Interviewer: The target is a DUF1987 domain-containing protein from the Bacteroidota/Chlorobiota group: MSEDLKIDGTEDSPTIELNAERGEIVISGRSLPEDAFSFYAPVMNWISSYISSPKSESVFIFKLEYFNTASAKQIFKIVGMANDLSKTHKVSVKWYYDEGDRDMLSSGERFSKLTNLPFEYIQN

The starting nanobody, numbered sequentially along its chain, is: QVQLQESGGGLVQAGGSLRLSCAASGNTDDTDFIGWYRQAPGKEREFVAAISGSGGTNYADSVKGRFTISRDNAKNTVYLQMNSLKPEDTAVYYCASLITDYWGQGTQVTVSS

The predicted pose of the binder on its target:
Amino acid sequence: MSEDLKIDGTEDSPTIELNAERGEIVISGRSLPEDAFSFYAPVMNWISSYISSPKSESVFIFKLEYFNTASAKQIFKIVGMANDLSKTHKVSVKWYYDEGDRDMLSSGERFSKLTNLPFEYIQN
Amino acid sequence: QVQLQESGGGLVQAGGSLRLSCAASGNTDDTDFIGWYRQAPGKEREFVAAISGSGGTNYADSVKGRFTISRDNAKNTVYLQMNSLKPEDTAVYYCASLITDYWGQGTQVTVSS
């Protein structure tokens, strides 16, 4: 049984809210950590543990205002884990973007092409 | 930054096979998510197949069962095995790093009827 994980965001790092009981993985804010691998490592560990005994339905929620290239690699690893889980359980992605932010919308569309996940694109 | 180079294109008769290669050099940390796209003359570039660093794959409906994407991480190379080729598969094929939006220069595949 996975414990919940919450990391409070900063101006340059996102808020992380991981809830095992609800099957809810939320990443929000801005992602510019100096060491993206180290910042996301506890998130990766949590998700790996959650996937070993997951809820029947899981939702991955990305409410990102911005992310740099190093963060993009970590975010897509998370999307990959969601995609693997979706082979045996119901998984969906909610991808938020601001009105007029074609780069953020386009990023979600590119990431969805690497998966069989249902992406819902939600305009803020 | 990563550099991507496609090879293996050519002319083949319908029903034949080709294997495309996408060799990565430079900053190969950016090769965790590689996709193949194609563009026929006068048409928009369209998705073909993708592979993740963990080996997960996805395919466009038009190529499922005929094309196989794979990777050899020791060689930093992604492959597209194309079987049962049809004239409508004729296109320039591009590989791309989908995280960083870097693209190769493309390789021509021509399938004659």
């Amino acid at each position: 049984m996975s414990e919940d994980l919450k990391i409070d965001g900063t101006e340059d790092s996102p808020t992380i809210e991981l809830n095992a009981e609800r099957g809810e993985i939320v990443i929000s804010g801005r992602s510019l950590p100096e060491d993206a691998f180290s910042f996301y490592a506890p998130v990766m560990n949590w998700i790996s543990s959650y996937i070993s005994s997951p809820k029947s339905e899981s939702v991955f929620i990305f409410k990102l205002e911005y992310f740099n290239t190093a963060s993009a690699k970590q975010i897509f690893k998370i999307v990959g884990m969601a995609n693997d889980l979706s082979k045996t359980h119901k998984v969906s992605v909610k991808w938020y973007y601001d009105e007029g932010d074609r780069d953020m919308l386009s990023s979600g569309e590119r990431f969805s092409k690497l998966t069989n996940l249902p992406f819902e694109y939600i305009q803020n | 930054q990563v550099q991507l180079q496609e090879s293996g294109g050519g002319l083949v008769q319908a029903g034949g096979s080709l294997r495309l290669s996408c060799a990565a050099s430079g900053n190969t940390d950016d090769t965790d998510f590689i996709g193949w796209y194609r563009q026929a003359p006068g048409k928009e570039r369209e998705f073909v197949a993708a592979i993740s660093g963990s080996g997960g794959t996805n395919y466009a409906d038009s190529v499922k069962g005929r094309f196989t994407i794979s990777r050899d991480n020791a060689k930093n190379t992604v492959y597209l095995q194309m079987n049962s080729l049809k004239p409508e598969d004729t296109a320039v094929y591009y590989c791309a790093s989908l995280i960083t939006d870097y693209w190769g220069q493309g390789t021509q595949v021509t399938v004659s009827s």

Designer: Every structure and change in binding described here is computed rather than measured.

Interviewer: What does Leu98Gln do in the binder's CDR3?

Designer: Leu98 rests against target Leu114 and makes a backbone hydrogen bond to target Arg110. The substitution is expected to hurt. No reliable pose emerges, perhaps because a polar amide suits Leu114's hydrophobic surface poorly.

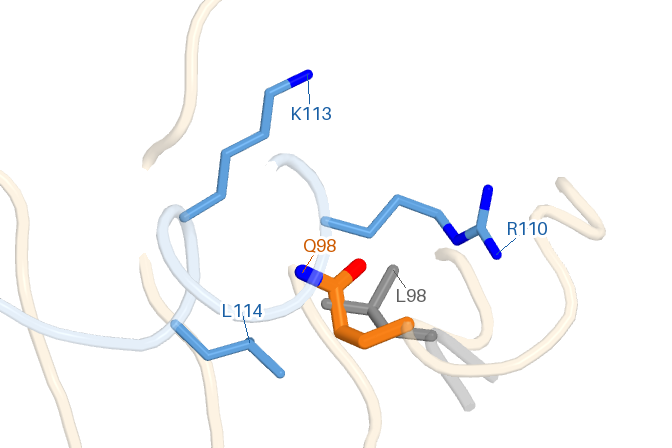
Leu98Gln near target Arg110, Lys113 and Leu114, with the old side chain gray, the new orange and the target blue. Each close-up shows one of several predicted models, with close polar atoms joined by dashes; a bond that most other predictions lack is treated as absent in the text.

Interviewer: And Asn58Phe, in CDR2?

Designer: Asn58 hydrogen-bonds to the target backbone at Lys113 and Thr115 and lies against Leu114. Predicted affinity decreases. The placement becomes uncertain, and phenylalanine's inability to form those bonds is a plausible cause.

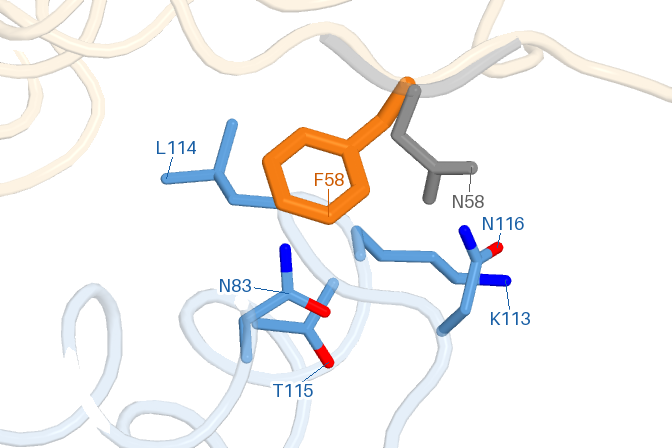
Asn58Phe, overlaid on the earlier pose, near target Lys113, Leu114 and Thr115.

Interviewer: What about Phe33Leu/Asp101Glu?

Designer: Phe33 in CDR1 contacts target Phe76 and Leu114, while Asp101 in CDR3 grazes target Arg110. The pair ranks worse. Without a dependable pose, I cannot say which substitution is responsible.

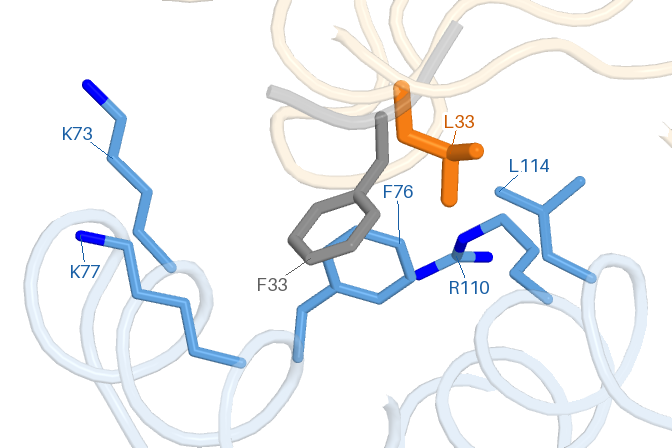
Phe33Leu beside target Phe76 and Leu114.

Interviewer: How does Asp101Gly fare?

Designer: It replaces that same aspartate at the edge of target Arg110. Predicted affinity increases, making this variant the incumbent, the design that subsequent substitutions build on. Glycine's contact is just as marginal, so the contacts don't explain the gain.

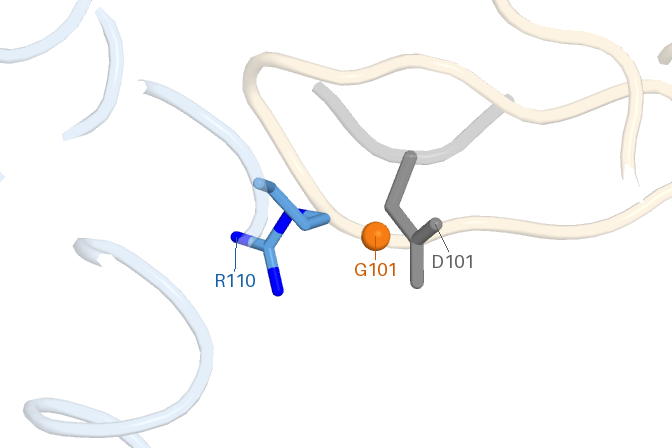
Asp101Gly beside target Arg110.

Interviewer: What happens with Ile99Leu?

Designer: Ile99 in CDR3 sits against target Ala72, Lys73 and Phe76, with a backbone hydrogen bond to Arg110. The variant scores about level with the incumbent, which stays. Leucine keeps all those contacts, suggesting that a similar hydrophobic side chain can serve.

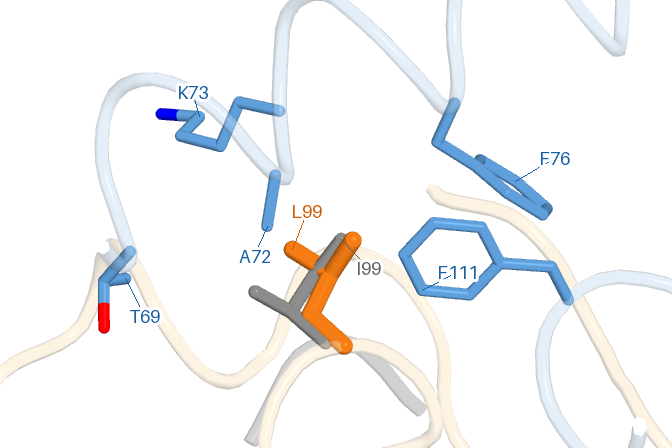
Ile99Leu among target Ala72, Lys73 and Phe76.

Interviewer: And Asp30Thr/Ile34Met, in CDR1?

Designer: Asp30 only brushes target Thr69, and Ile34 has no consistent target contact. The predicted effect is positive, and both are carried forward. Neither new residue engages the target more closely, leaving the cause unclear.

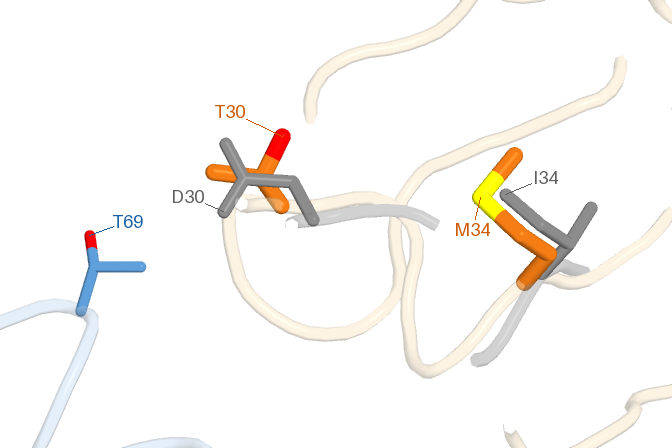
Asp30Thr/Ile34Met with target Thr69.

Interviewer: What does Phe33Ile do?

Designer: It removes the ring lying on target Phe76 and Leu114. This variant scores far below the incumbent. It has no convincing pose; isoleucine's branch near the backbone may fit badly where a flat ring is accommodated.

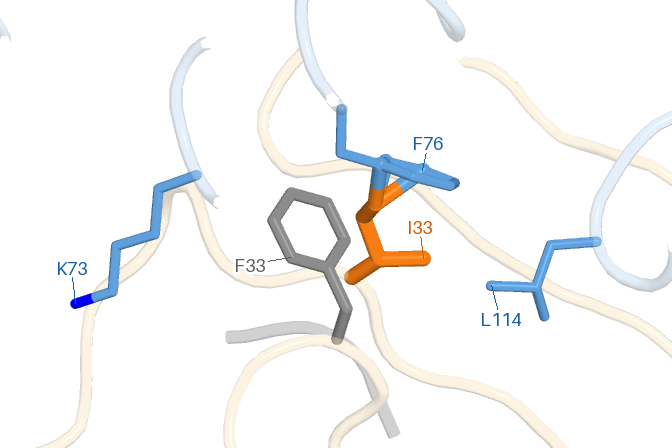
Phe33Ile near target Lys73, Phe76 and Leu114.

Interviewer: How about Ile51Leu/Asn58Glu/Ile99Trp?

Designer: Ile51 in CDR2 skims target Leu114, Asn58 bonds to the target backbone, and Ile99 meets target Lys73, Phe76 and Arg110. Predicted affinity decreases sharply. The complex is poorly defined. Tryptophan may be too bulky, or glutamate may miss asparagine's hydrogen-bond donor, but neither is isolated.

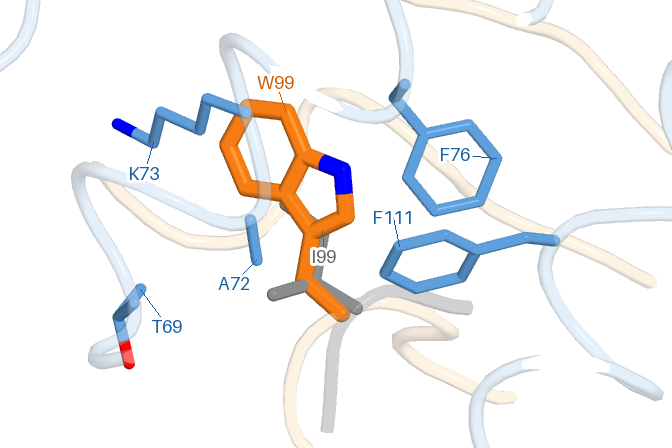
Ile99Trp, overlaid on the earlier pose, near target Ala72, Lys73 and Phe76.

Interviewer: And Gly56Leu/Ser97Arg/Leu98Arg?

Designer: Gly56 in CDR2 lightly touches target Leu114, as Ser97 in CDR3 does target Arg110. Leu98 contacts both, plus target Phe76. The combination ranks far worse and has no settled pose. Placing two positive charges near Arg110, one at a hydrophobic contact, could be the problem.

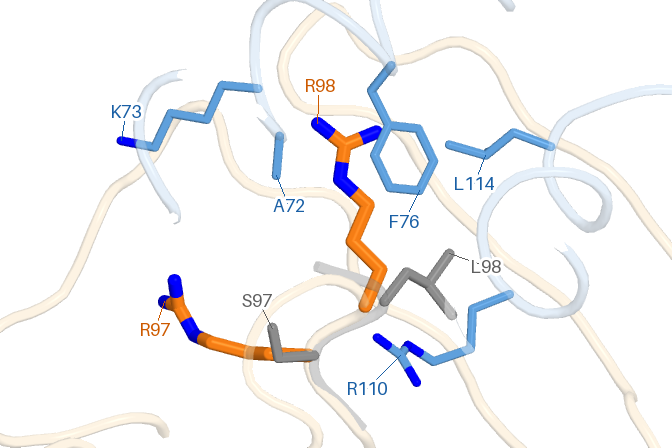
Ser97Arg/Leu98Arg, overlaid on the earlier pose, near target Phe76, Arg110 and Leu114.

Interviewer: What comes of Leu98Ile/Ile99Leu?

Designer: Leu98 leans on target Phe76 and Leu114, Ile99 on target Lys73 and Phe76, and both make backbone hydrogen bonds to Arg110. The predicted effect is strongly negative. Ile98 keeps its bond but trades Phe76 for packing against Arg110, while Leu99 gains target Phe111 and loses its bond. Since Ile99Leu alone is neutral in an earlier incumbent, I suspect the branching at 98, or the pairing.

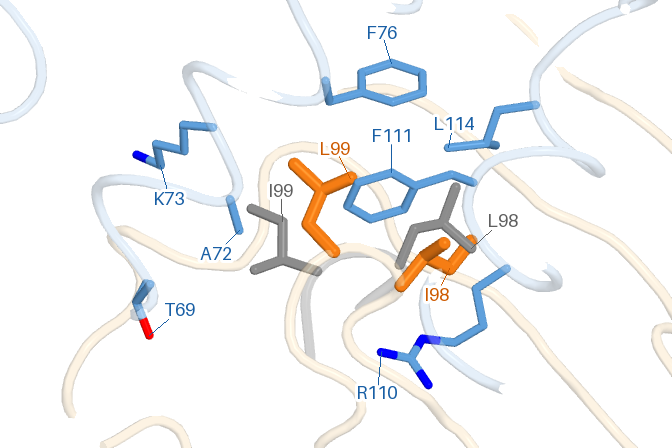
Leu98Ile/Ile99Leu among target Phe76, Arg110, Phe111 and Leu114.

Interviewer: What about Phe33Gly/Gly56Ser/Tyr102Arg?

Designer: Phe33 covers target Phe76 and Leu114, Gly56 grazes Leu114, and Tyr102 in CDR3 makes no lasting contact. The variant scores far above the incumbent and replaces it. Gly33 and Ser56 hardly reach the target, and Arg102 has no steady partner there.

Elsewhere, binder Asp29 exchanges its backbone hydrogen bond to target Lys73 for a salt bridge, while binder Asp32 loses its own bridge to that lysine. Binder Leu98 shifts its packing from target Phe76 to Arg110. Removing the ring may let the loops settle differently, but the credit belongs to the trio.

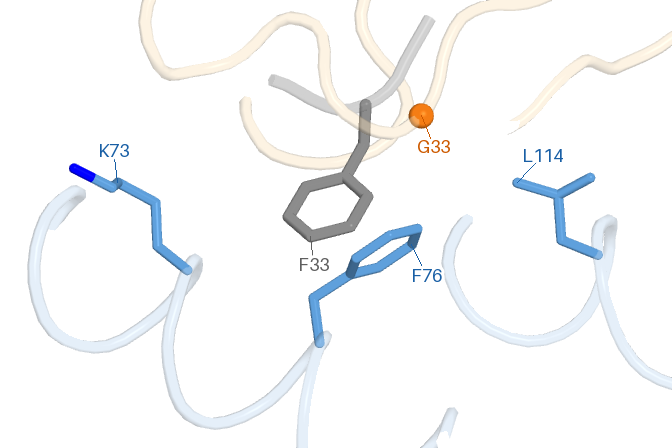
Phe33Gly near target Lys73, Phe76 and Leu114.

Interviewer: And Gly53Leu, in CDR2?

Designer: Gly53 has no regular contact with the target. Predicted affinity is essentially unchanged, so glycine stays. Leucine finds no partner either, although binder Asp29 reverts from a salt bridge to a backbone hydrogen bond with target Lys73.

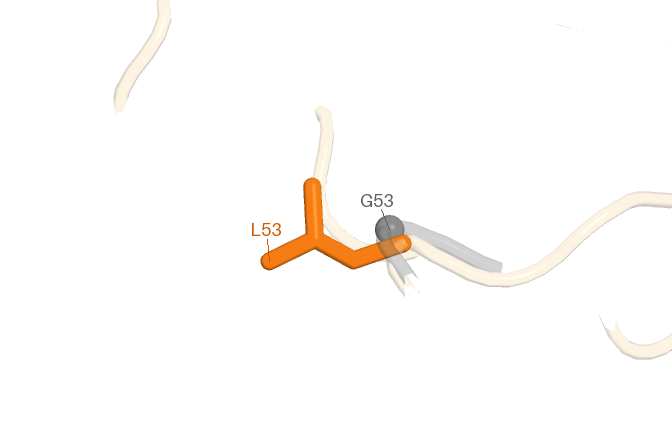
Gly53Leu, with no target residue close enough to draw.

Interviewer: How does Asp29Glu/Asn58His/Ser97Val compare?

Designer: Asp29 pairs with target Lys73, Asn58 bonds to target Lys113's backbone, and Ser97 brushes target Arg110. It ranks worse. Glu29 keeps the salt bridge, His58 lies along target residues 113 to 115 and bonds to Leu114's backbone, and Val97 has no stable contact. Binder Ala50 loses target Leu114, and binder Ile99 gains target Phe111 but loses Lys73 and its Arg110 bond. Those losses may outweigh the new contacts.

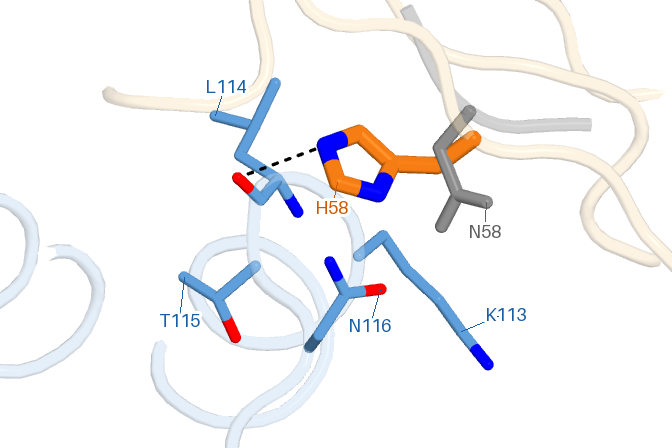
Asn58His beside target Lys113, Leu114 and Thr115.

Interviewer: What does Ala50Lys do?

Designer: Ala50 in CDR2 nestles against target Lys113 and Leu114. The substitution is expected to hurt considerably. The binder cannot be placed reliably, probably because a long, positive side chain crowds this spot beside a target lysine.

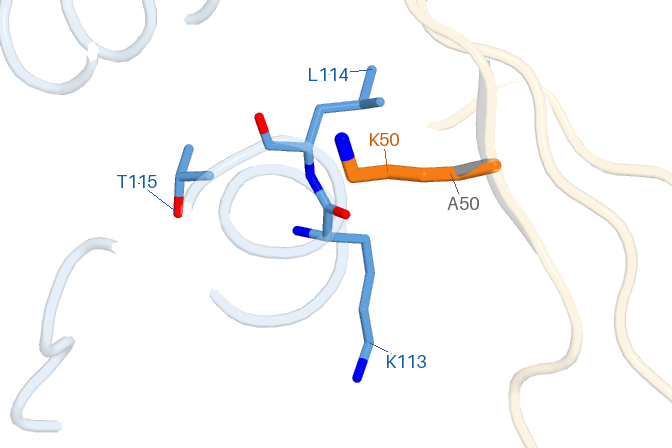
Ala50Lys, overlaid on the earlier pose, near target Lys113, Leu114 and Thr115.

Interviewer: And Gly33Leu/Leu98Tyr/Ile99Val?

Designer: Gly33 scarcely meets target Phe76 and Leu114. Leu98 rests on target Arg110 and Leu114, and Ile99 on target Ala72, Lys73 and Phe76. Predicted affinity decreases greatly, with no trustworthy pose. Added bulk at 33 and 98 could obstruct the fit, while valine offers less surface at 99.

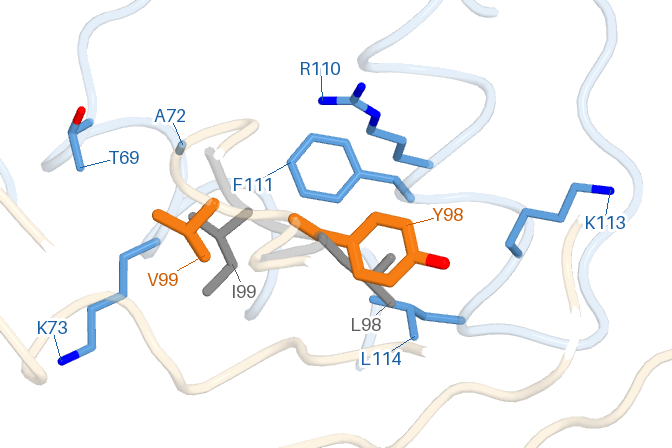
Leu98Tyr/Ile99Val among target Ala72, Lys73, Arg110 and Leu114.

Interviewer: What about Gly33Lys/Ser97Glu/Leu98Trp?

Designer: Gly33 and Ser97 make only glancing contacts, whereas Leu98 holds target Arg110 and Leu114. The variant ranks far worse. Its pose is unresolved, so crowding by tryptophan and a charge near hydrophobic target residues are only possible explanations.

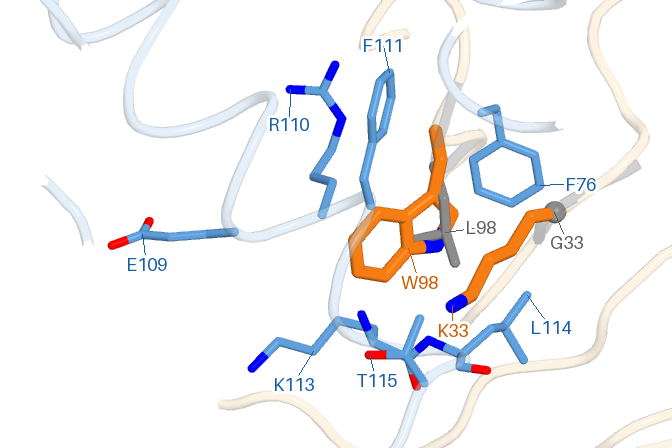
Gly33Lys/Leu98Trp, overlaid on the earlier pose, near target Phe76, Arg110 and Leu114.

Interviewer: How does Gly33Ala fare?

Designer: Gly33 is just within reach of target Phe76 and Leu114. The predicted effect is neutral, and the incumbent stays. Alanine settles against Phe76, suggesting room for a methyl group but little benefit from it.

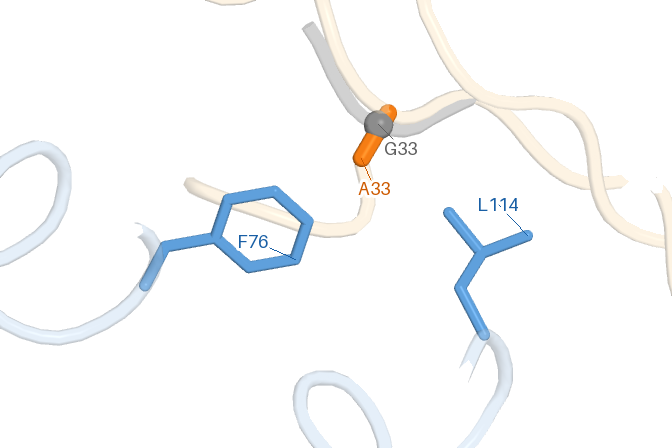
Gly33Ala beside target Phe76 and Leu114.

Interviewer: And Asn27Leu/Asn58Leu?

Designer: Asn27 in CDR1 has no persistent target contact, while Asn58 bonds to target Lys113's backbone. The pair scores far below the incumbent and lacks a credible pose. Losing that bond would fit the other variants at 58, though Asn27Leu may contribute.

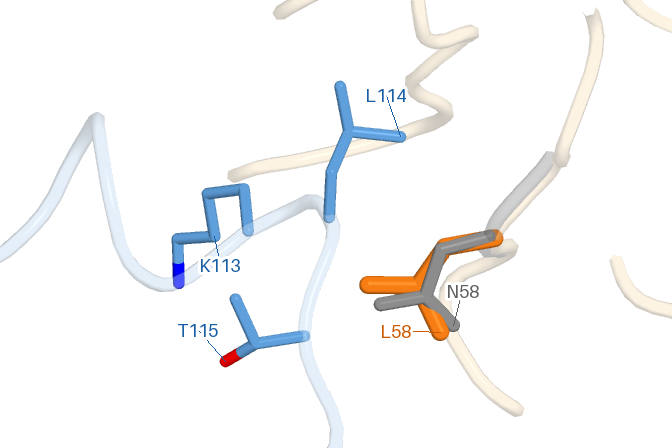
Asn58Leu, overlaid on the earlier pose, near target Lys113, Leu114 and Thr115.

Interviewer: Which design ranks best overall?

Designer: The one carrying Asp30Thr/Phe33Gly/Ile34Met/Gly56Ser/Asp101Gly/Tyr102Arg. It ranks far better than the start, with a confidently predicted interface. Its sequence is: QVQLQESGGGLVQAGGSLRLSCAASGNTDTTDGMGWYRQAPGKEREFVAAISGSGSTNYADSVKGRFTISRDNAKNTVYLQMNSLKPEDTAVYYCASLITGRWGQGTQVTVSS

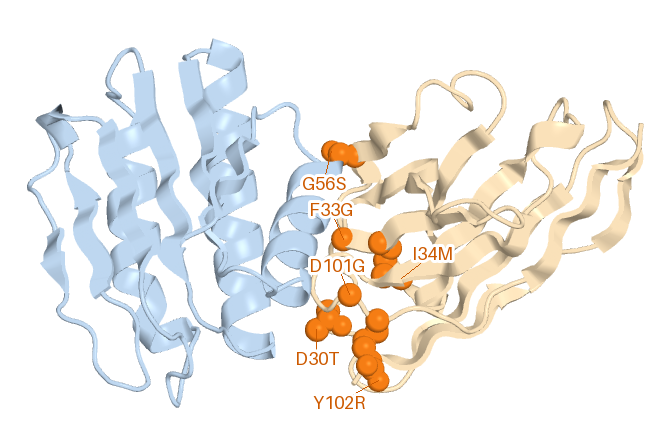
The final complex, with the target pale blue, the binder pale orange and side chains that differ from the start as orange spheres.

Interviewer: What does this target want from a binder?

Designer: The predictions favor medium-sized aliphatic side chains in CDR3: Leu98 against target Arg110 and Leu114, and isoleucine or perhaps leucine at 99 against target Ala72, Lys73 and Phe76, both with backbone hydrogen bonds to Arg110.

Around target Lys113 and Leu114, they favor a small Ala50 and a hydrogen-bonding Asn58 on the binder. Binder Phe47 and Ser52 also pack there, though no variant probes them. Target Lys73 is met by the binder's acidic Asp29 and by Thr30.

At binder position 33, glycine or alanine suits the best design, so filling more space does not necessarily improve the prediction. Designs rank worse when they carry branched or charged residues at 33, lysine at 50, any of the replacements tried for Asn58, or polar, aromatic or beta-branched residues at 98, although much of that evidence comes from combined substitutions.